# Shaping a minibinder against a bacterial Nbr1 FW domain-containing protein

Our target was a bacterial Nbr1 FW domain-containing protein, or possibly one domain of it: MKTIKAIALGLIVASTVASTPATTALAASKSLDAEFRRSDIRMPTTMKAGQKYDVVIKVKNSGDIRWQGRQFRMKGKIRRSPSGAPAQREELTPDVDLVSVVNTGEVWDCHFSVHAPTWTGHYELQYSMAEGNNEFGDKVDVDVDVVGK

Our starting point was this 92-residue minibinder: MSEYLKVFKKAAEIVEKGNVVELIYLADTDELYAFSKEADVLVSSKGGIYTEGADELAKELIKYLDEKNADWFIVEIKNKADLENFIKSLEQ

The two are predicted to dock like this:
């Protein structure tokens, strides 16, 4: 019998395992978190190609870290483009830097402009909060139909 | 560009049969997937071709990408012209 298990058991006993998992148990830490409500999204569901629209998305600081400074921002991404849309994605959903303070439990009224793309069809957008490039909290999906003149 | 050829060939085959393909592009890692629920197939530019249960694999992929906050998006491809337009735009 090739008893590799006996050698492996010797090496395992030598060190490795027991020390690591216990150190991750539930140490309380402050966290970044964010909540969206569908009723807090004020964005047209239909846009004319190439036109500018002013929109509002409200987001609640549901974590236990205060949001302060321009490293905090609302990020938007296009998650689905209509049939045949080109691969290059011009910025439809700009980053919006926080210029105020949002304490835990408070709501940020994020106002910004959206420029509808020229390629018509159905888009699925996704918004989230970020600190720098690190997205945190809820993500909210928004459907927009872009139509021609 | 040649790294996506497998995916483009499979996507073309699927749309020629009248089925719709979703291209899932991962900008972070330059990976491309082609998925068709109707054809029950998922093709990876860096992996293989998966059949039977492709819908579940595609859902798990999207869930993973979303949880990781990866840079990804989907483009629907209904016909060969859509595919050609995507390929052209990717080459810039």

Let's begin with the site. The target offered a largely hydrophobic N-terminal helix, a strand bearing K77, I78, R79 and R80, a loop from S81 to R89, and a neighbouring patch around Q126, E135 and K139. The starting binder paired its fourth strand with the target's strand and rested its third helix against the loop.

Every structure and outcome here was computed, and none was measured. Each mutant was compared with the incumbent, the best design up to that point. Target residues are always identified as such; all others belong to the binder.

## 1. E31→M and E76→Q

The first mutant, E31→M with E76→Q, ranked higher and became the incumbent. In strand 2, E31 had made no lasting contact, and methionine only grazed target S15. In strand 4, Q76 kept the backbone pairing with target G84 and added a hydrogen bond to target S83. Elsewhere, Y25 and F73 settled against target A87, which S89 no longer leaned on, and L57 reached target A8. The gain may have come from this broader fit.

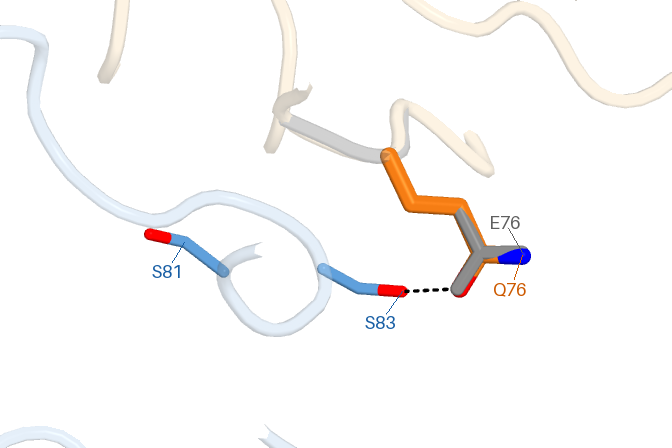
E76→Q near target S81 and S83, with the old binder laid onto the new pose; old side chains are gray, new ones orange and target residues blue. Dashes in these pictures mark polar contacts in a single prediction; only those that persist from model to model count as bonds in the text.

## 2. W72→F and F73→L

With W72→F and F73→L, the design ranked higher, and both mutations were carried forward. At loop position 72, phenylalanine preserved tryptophan's backbone hydrogen bond and packing with target R79. In strand 4, F73 had lain against target R79, A87 and R89, whereas leucine nestled among target I78, R80 and A87. The smaller, branched side chain plausibly fitted better there, though the two mutations cannot be separated.

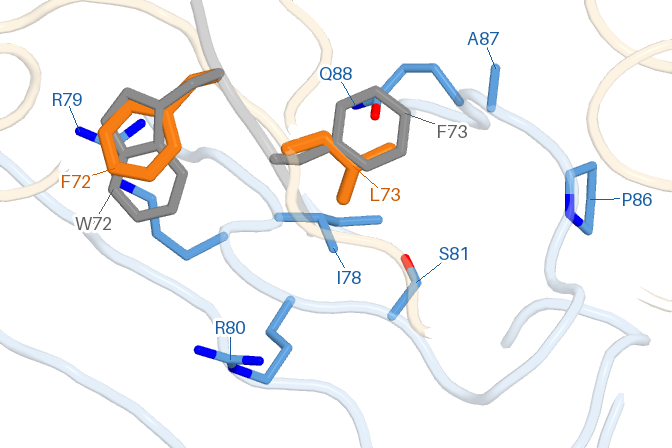
W72→F and F73→L beside target I78 to S81 and P86 to Q88.

## 3. D66→Q and L90→V

D66→Q together with L90→V was predicted to destabilize the complex. From helix 2, D66 had formed salt bridges with target R79 and K139; neutral glutamine kept only the hydrogen bond to target Q126. In helix 3, the shorter valine nearly lost touch with target A87. Losing an acid between basic residues seemed the likelier cost.

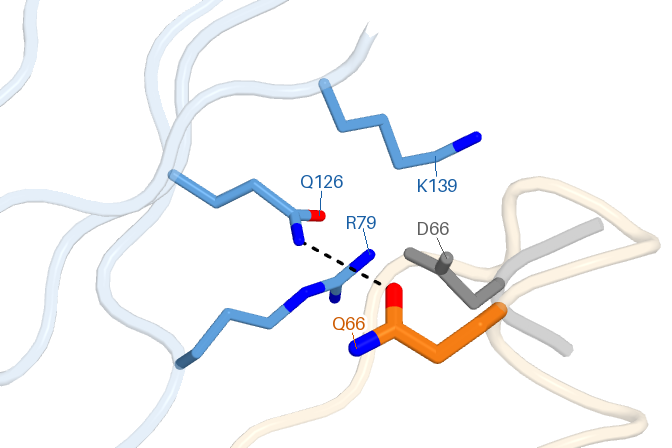
D66→Q with target R79, Q126 and K139.

## 4. G53→E and E60→I

Next came G53→E and E60→I, which left the ranking about level, so the incumbent stayed. The loop glycine had only brushed target K5, and glutamate found no regular partner. In helix 2, isoleucine gave up E60's contact with target L9. Neither contact appeared to carry much weight.

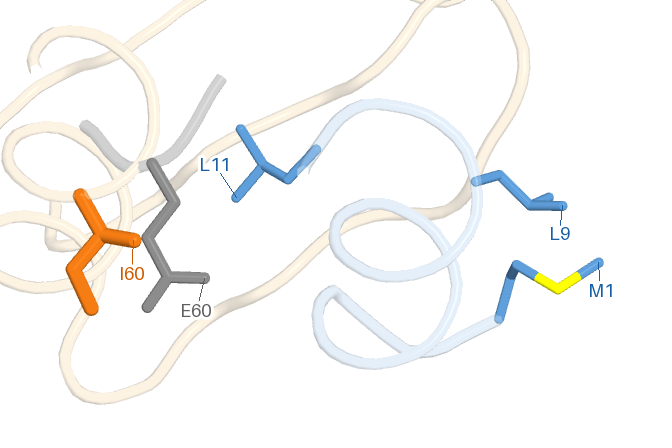
E60→I near target M1, L9 and L11.

## 5. E16→K and N85→A

The mutant carrying E16→K and N85→A ranked lower. Position 16, in helix 1, did not engage the target with either charge. N85, in helix 3, had hydrogen-bonded to the backbone of target G84 and rested against target W119. Alanine, short and without an amide, did neither. That probably explained the drop, although the charge reversal could have acted indirectly.

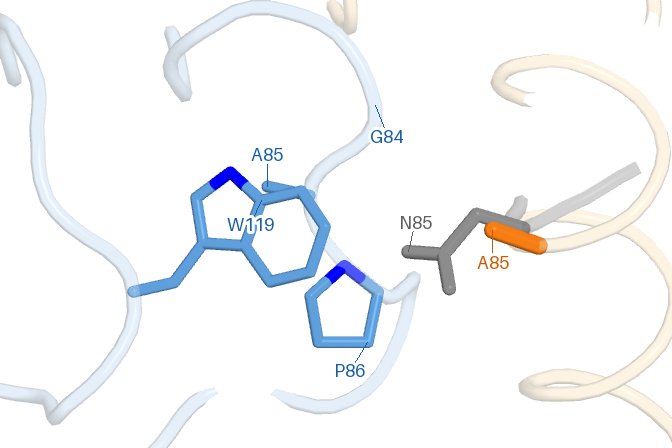
N85→A beside target G84, A85, P86 and W119.

## 6. E56→D and E60→L

E56→D and E60→L, both in helix 2, made no appreciable difference to the ranking and were not kept. Aspartate formed a salt bridge with target K5 that E56 had lacked, and leucine maintained the contact with target L9. So a new salt bridge did not guarantee a gain, perhaps because exposed charges are already well served by water.

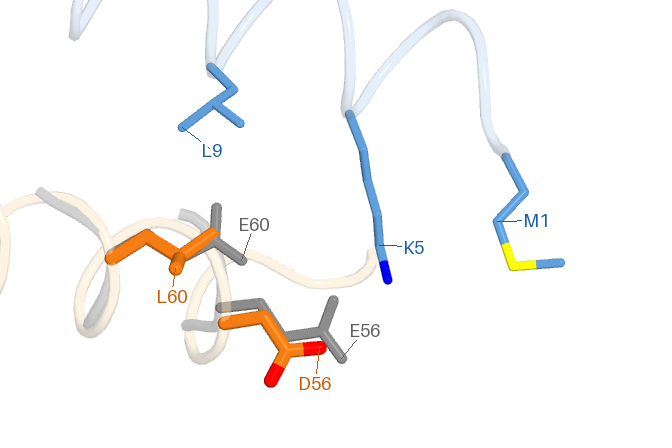
E56→D and E60→L facing target M1, K5 and L9.

## 7. N69→I and K78→S

Combining N69→I with K78→S sent the design far lower in the ranking. The loop residue N69 had hydrogen-bonded to target K139, lain against target E135 and bonded through its backbone to target K77. Isoleucine lost all of this and met target T20 instead. In another loop, S78 exchanged lysine's packing against target S83 for a hydrogen bond. I would suspect position 69, where a nonpolar residue branched near the backbone may have suited neither the loop nor its charged neighbours.

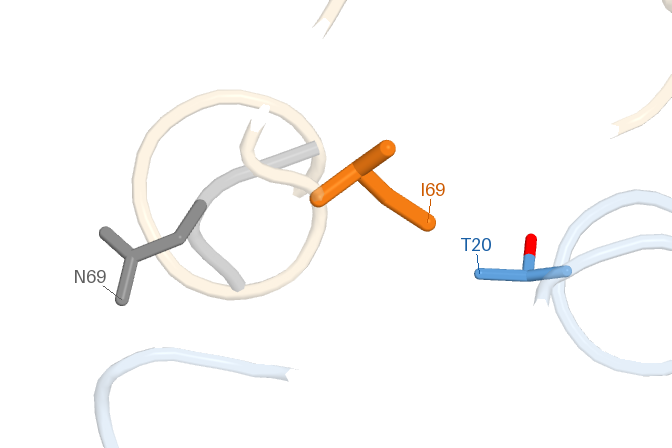
N69→I near target T20, with the old binder laid onto the new pose.

## 8. Y33→R, L42→I and L90→R

Y33→R, L42→I and L90→R were together predicted to destabilize the complex severely. No reliable binding arrangement emerged, so we had only the old contacts to go on. Y33, in strand 2, had covered target I12 and hydrogen-bonded to target T16; L42, in strand 3, had skimmed target I12; and L90 had met target A87. Bringing arginines to these nonpolar surfaces was a plausible cause.

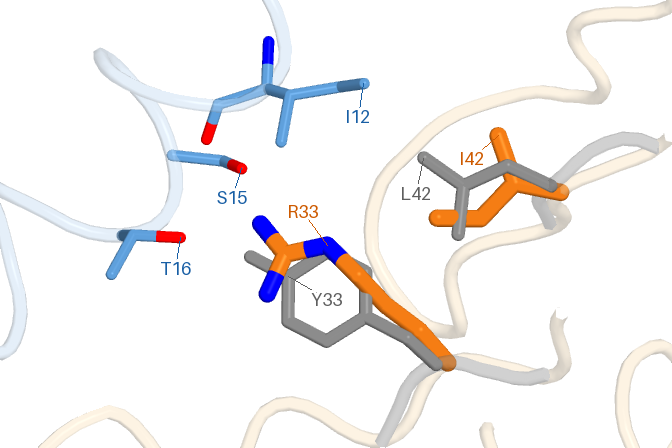
Y33→R and L42→I near target I12, S15 and T16, with the mutant laid onto the incumbent's pose.

## 9. Y33→W, Y50→I and I74→Y

This mutant combined Y33→W, Y50→I and I74→Y, and it ranked far lower. Its placement on the target was uncertain. Y33 and the loop residue Y50 had both contacted target I12, with Y50 also covering target A8. I74, in strand 4, had paired its backbone with target R79 and S81 while leaning on target R80. Larger rings at 33 and 74 may have crowded the interface, but no single mutation could be blamed.

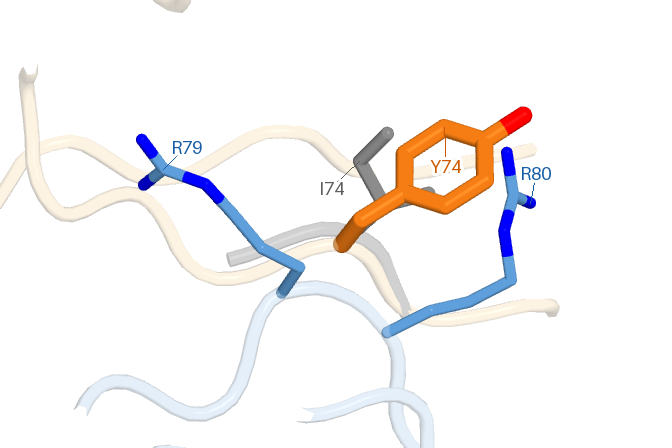
I74→Y beside target R79 and R80, with the mutant laid onto the incumbent's pose.

## 10. D66→S and D71→E

A steep predicted destabilization followed D66→S and D71→E. The model could not settle on how this mutant bound. Serine lacked the charge behind D66's salt bridges to target R79 and K139, while the loop residue D71, only lightly touching target K77 and R79, kept its charge as glutamate. Taken with the third mutant, this suggested that position 66 needed its acid.

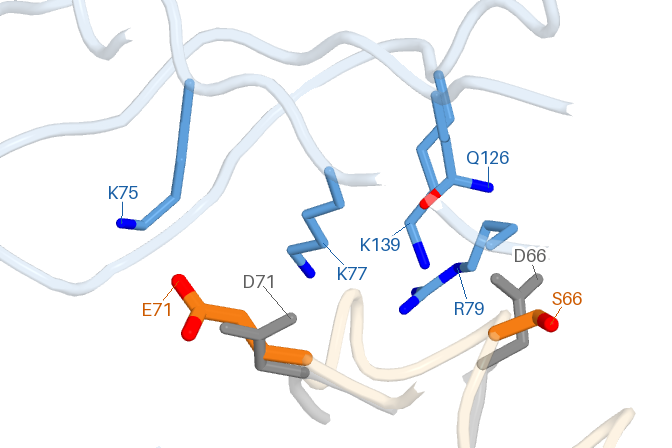
D66→S and D71→E near target K75, K77, R79, Q126 and K139, with the mutant laid onto the incumbent's pose.

## 11. L61→A, A70→G and Q76→N

L61→A, A70→G and Q76→N ranked lower as a set. In helix 2, alanine no longer reached target I12 as leucine had. G70 kept the backbone hydrogen bond to target R79, but may have loosened its loop. N76 hydrogen-bonded to target R80 in place of target S83 and retained the backbone pairing. Lost hydrophobic contact and added flexibility were both reasonable suspects.

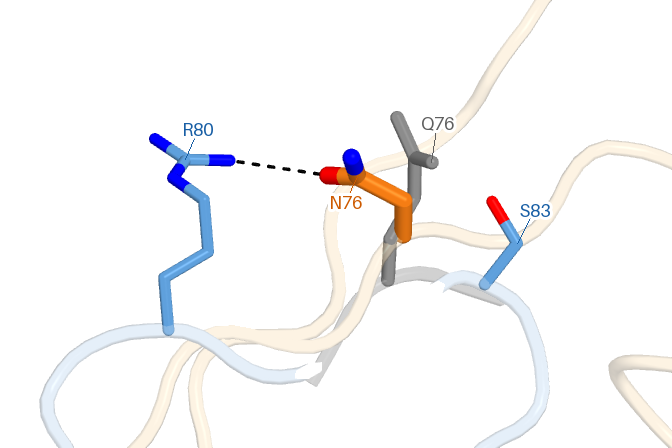
Q76→N with target R80 and S83.

## 12. Y50→F, N69→D and L73→F

Introducing Y50→F, N69→D and L73→F was predicted to destabilize the complex. F50 still covered target A8 and I12. D69 gained a salt bridge with target K139 but brought its negative charge close to target E135. F73 traded leucine's contacts with target I78 and R80 for target R79. Charge repulsion, a poorer fit at 73, or both could have outweighed the new bridge.

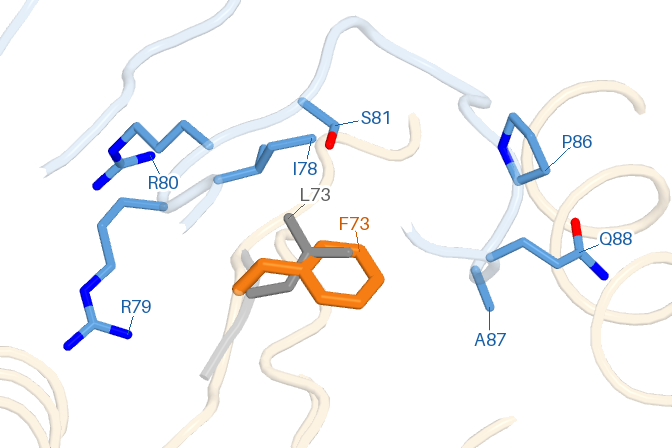
L73→F beside target I78 to S81 and P86 to Q88.

## 13. I49→E, N69→Y and Q76→E

With I49→E, N69→Y and Q76→E, the mutant ranked higher and took over as incumbent. Loop position 49 had no persistent contact before or after, and the restored E76 made the same contacts as glutamine. Y69 kept the backbone bond to target K77, spread across target E135, F136 and K139, and hydrogen-bonded to the backbone of target G137. Tyrosine therefore looked the likeliest contributor, offering a broad ring and a polar tip without a charge. Elsewhere, D66 drew against target K139 and D71 formed a salt bridge with target R89.

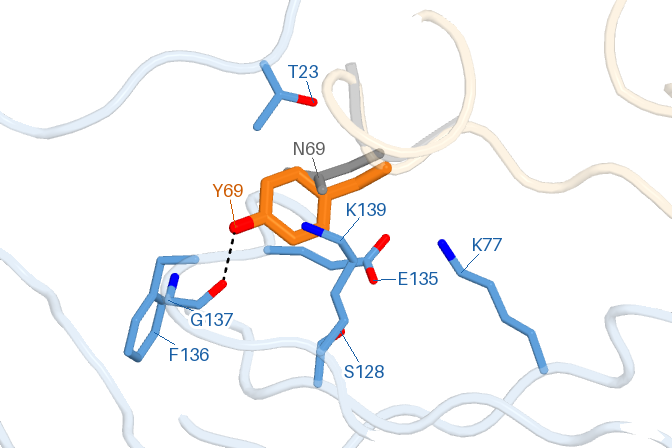
N69→Y among target T23, K77, S128, E135, F136, G137 and K139.

## 14. L42→F, E56→D and F86→L

The ranking fell far lower with L42→F, E56→D and F86→L. F42 made firmer contact with target I12. E56 had a salt bridge to target K5 in this incumbent, and aspartate lost it, the reverse of what we saw in the sixth mutant. In helix 3, L86 gave up phenylalanine's contact with target A87 and merely skimmed target G84 and A85. Y25 also left target A87, suggesting that the hydrophobic seat for this loop had come apart.

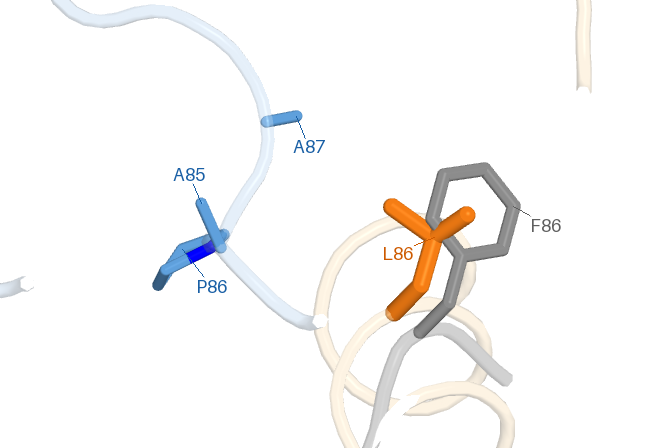
F86→L near target A85, P86 and A87.

## 15. Y69→D and V75→I

Y69→D paired with V75→I ranked lower. Aspartate again bridged to target K139 while sitting close to the like-charged target E135, and tyrosine's contacts with target F136 and G137 vanished. In strand 4, valine's packing against target G84 gave way to glancing contacts along the target loop. The result fitted a preference for an uncharged ring at 69, though isoleucine may have contributed.

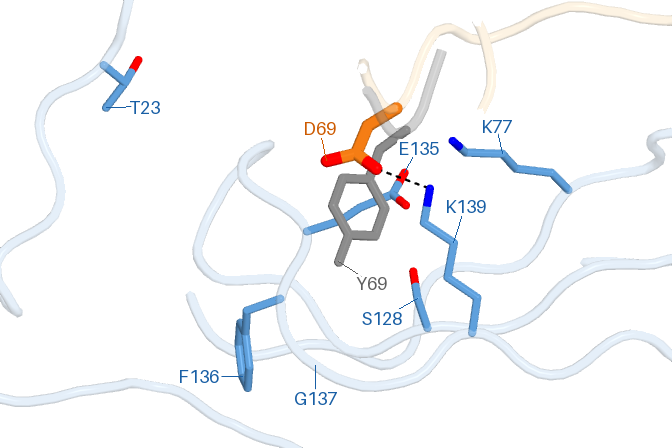
Y69→D among target T23, K77, S128, E135, F136, G137 and K139.

## 16. L61→F and L73→Q

L61→F and L73→Q were predicted to destabilize the complex greatly. The binder shifted on the target, and F61 met target L9 instead of target I12. Q73 still touched target I78 and gained a hydrogen bond to target S81, but lost leucine's contacts with target R80 and R89. D71's salt bridge also disappeared. A polar amide was probably a poor substitute for leucine here, and the larger ring at 61 may have encouraged the shift.

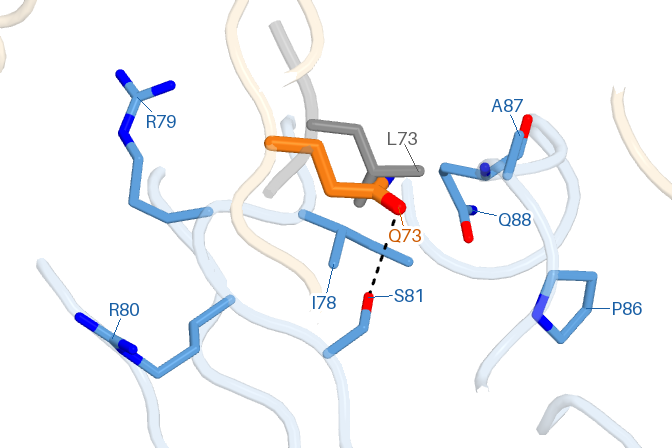
L73→Q beside target I78 to S81 and P86 to Q88.

## 17. Y69→I and L73→F

The mutant with Y69→I and L73→F ranked far lower. It yielded no trustworthy model of the complex. Isoleucine could supply neither tyrosine's ring nor its hydroxyl, and phenylalanine added bulk where leucine had fitted among target I78, R80 and R89. Each substitution had appeared in an earlier lower-ranked mutant, so both remained suspect.

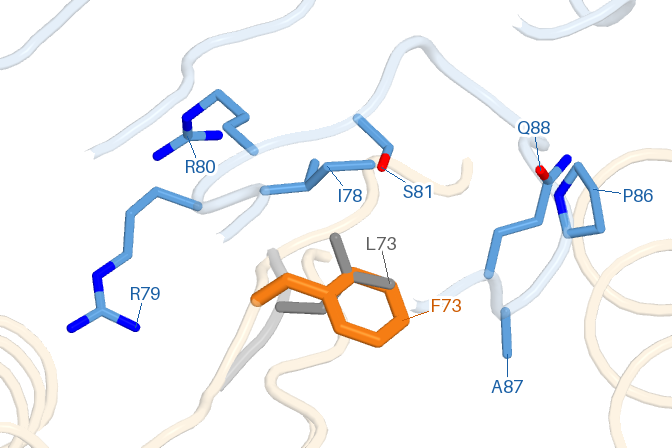
L73→F shown with target I78 to S81 and P86 to Q88.

## What the target wanted

The best design was the thirteenth mutant, which carried E31→M, I49→E, N69→Y, W72→F and F73→L. It ranked far higher than the start, and its interface was predicted with confidence.

Its sequence was: MSEYLKVFKKAAEIVEKGNVVELIYLADTDMLYAFSKEADVLVSSKGGEYTEGADELAKELIKYLDEKYADFLIVEIKNKADLENFIKSLEQ

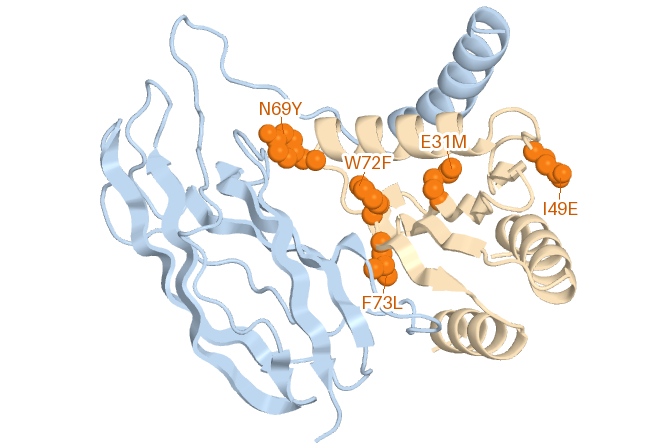
The final complex, with the target pale blue, the binder pale orange and side chains that differ from the start as orange spheres.

So what should we take away? Mutations always came in groups, which made every preference at a single position an inference. The predictions favored an interface built on backbone hydrogen bonds from positions 69 to 76 to the target's strand and loop. Along that stretch they favored tyrosine at 69, phenylalanine at 72, leucine at 73 and the original isoleucine at 74, with an aspartate nearby at 66 to meet target R79 and K139.

On one flank, they favored N85's amide by target G84, with F86 and L90 around target A87. On the other, they favored keeping Y33, Y50 and L61 against the target's helix near I12, while positions 53, 56 and 60 seemed more forgiving.

The choices to avoid, on these predictions, were a neutral residue at 66, aspartate or isoleucine at 69, phenylalanine or glutamine at 73, smaller side chains at 85 and 86, and arginine against the target's nonpolar patches.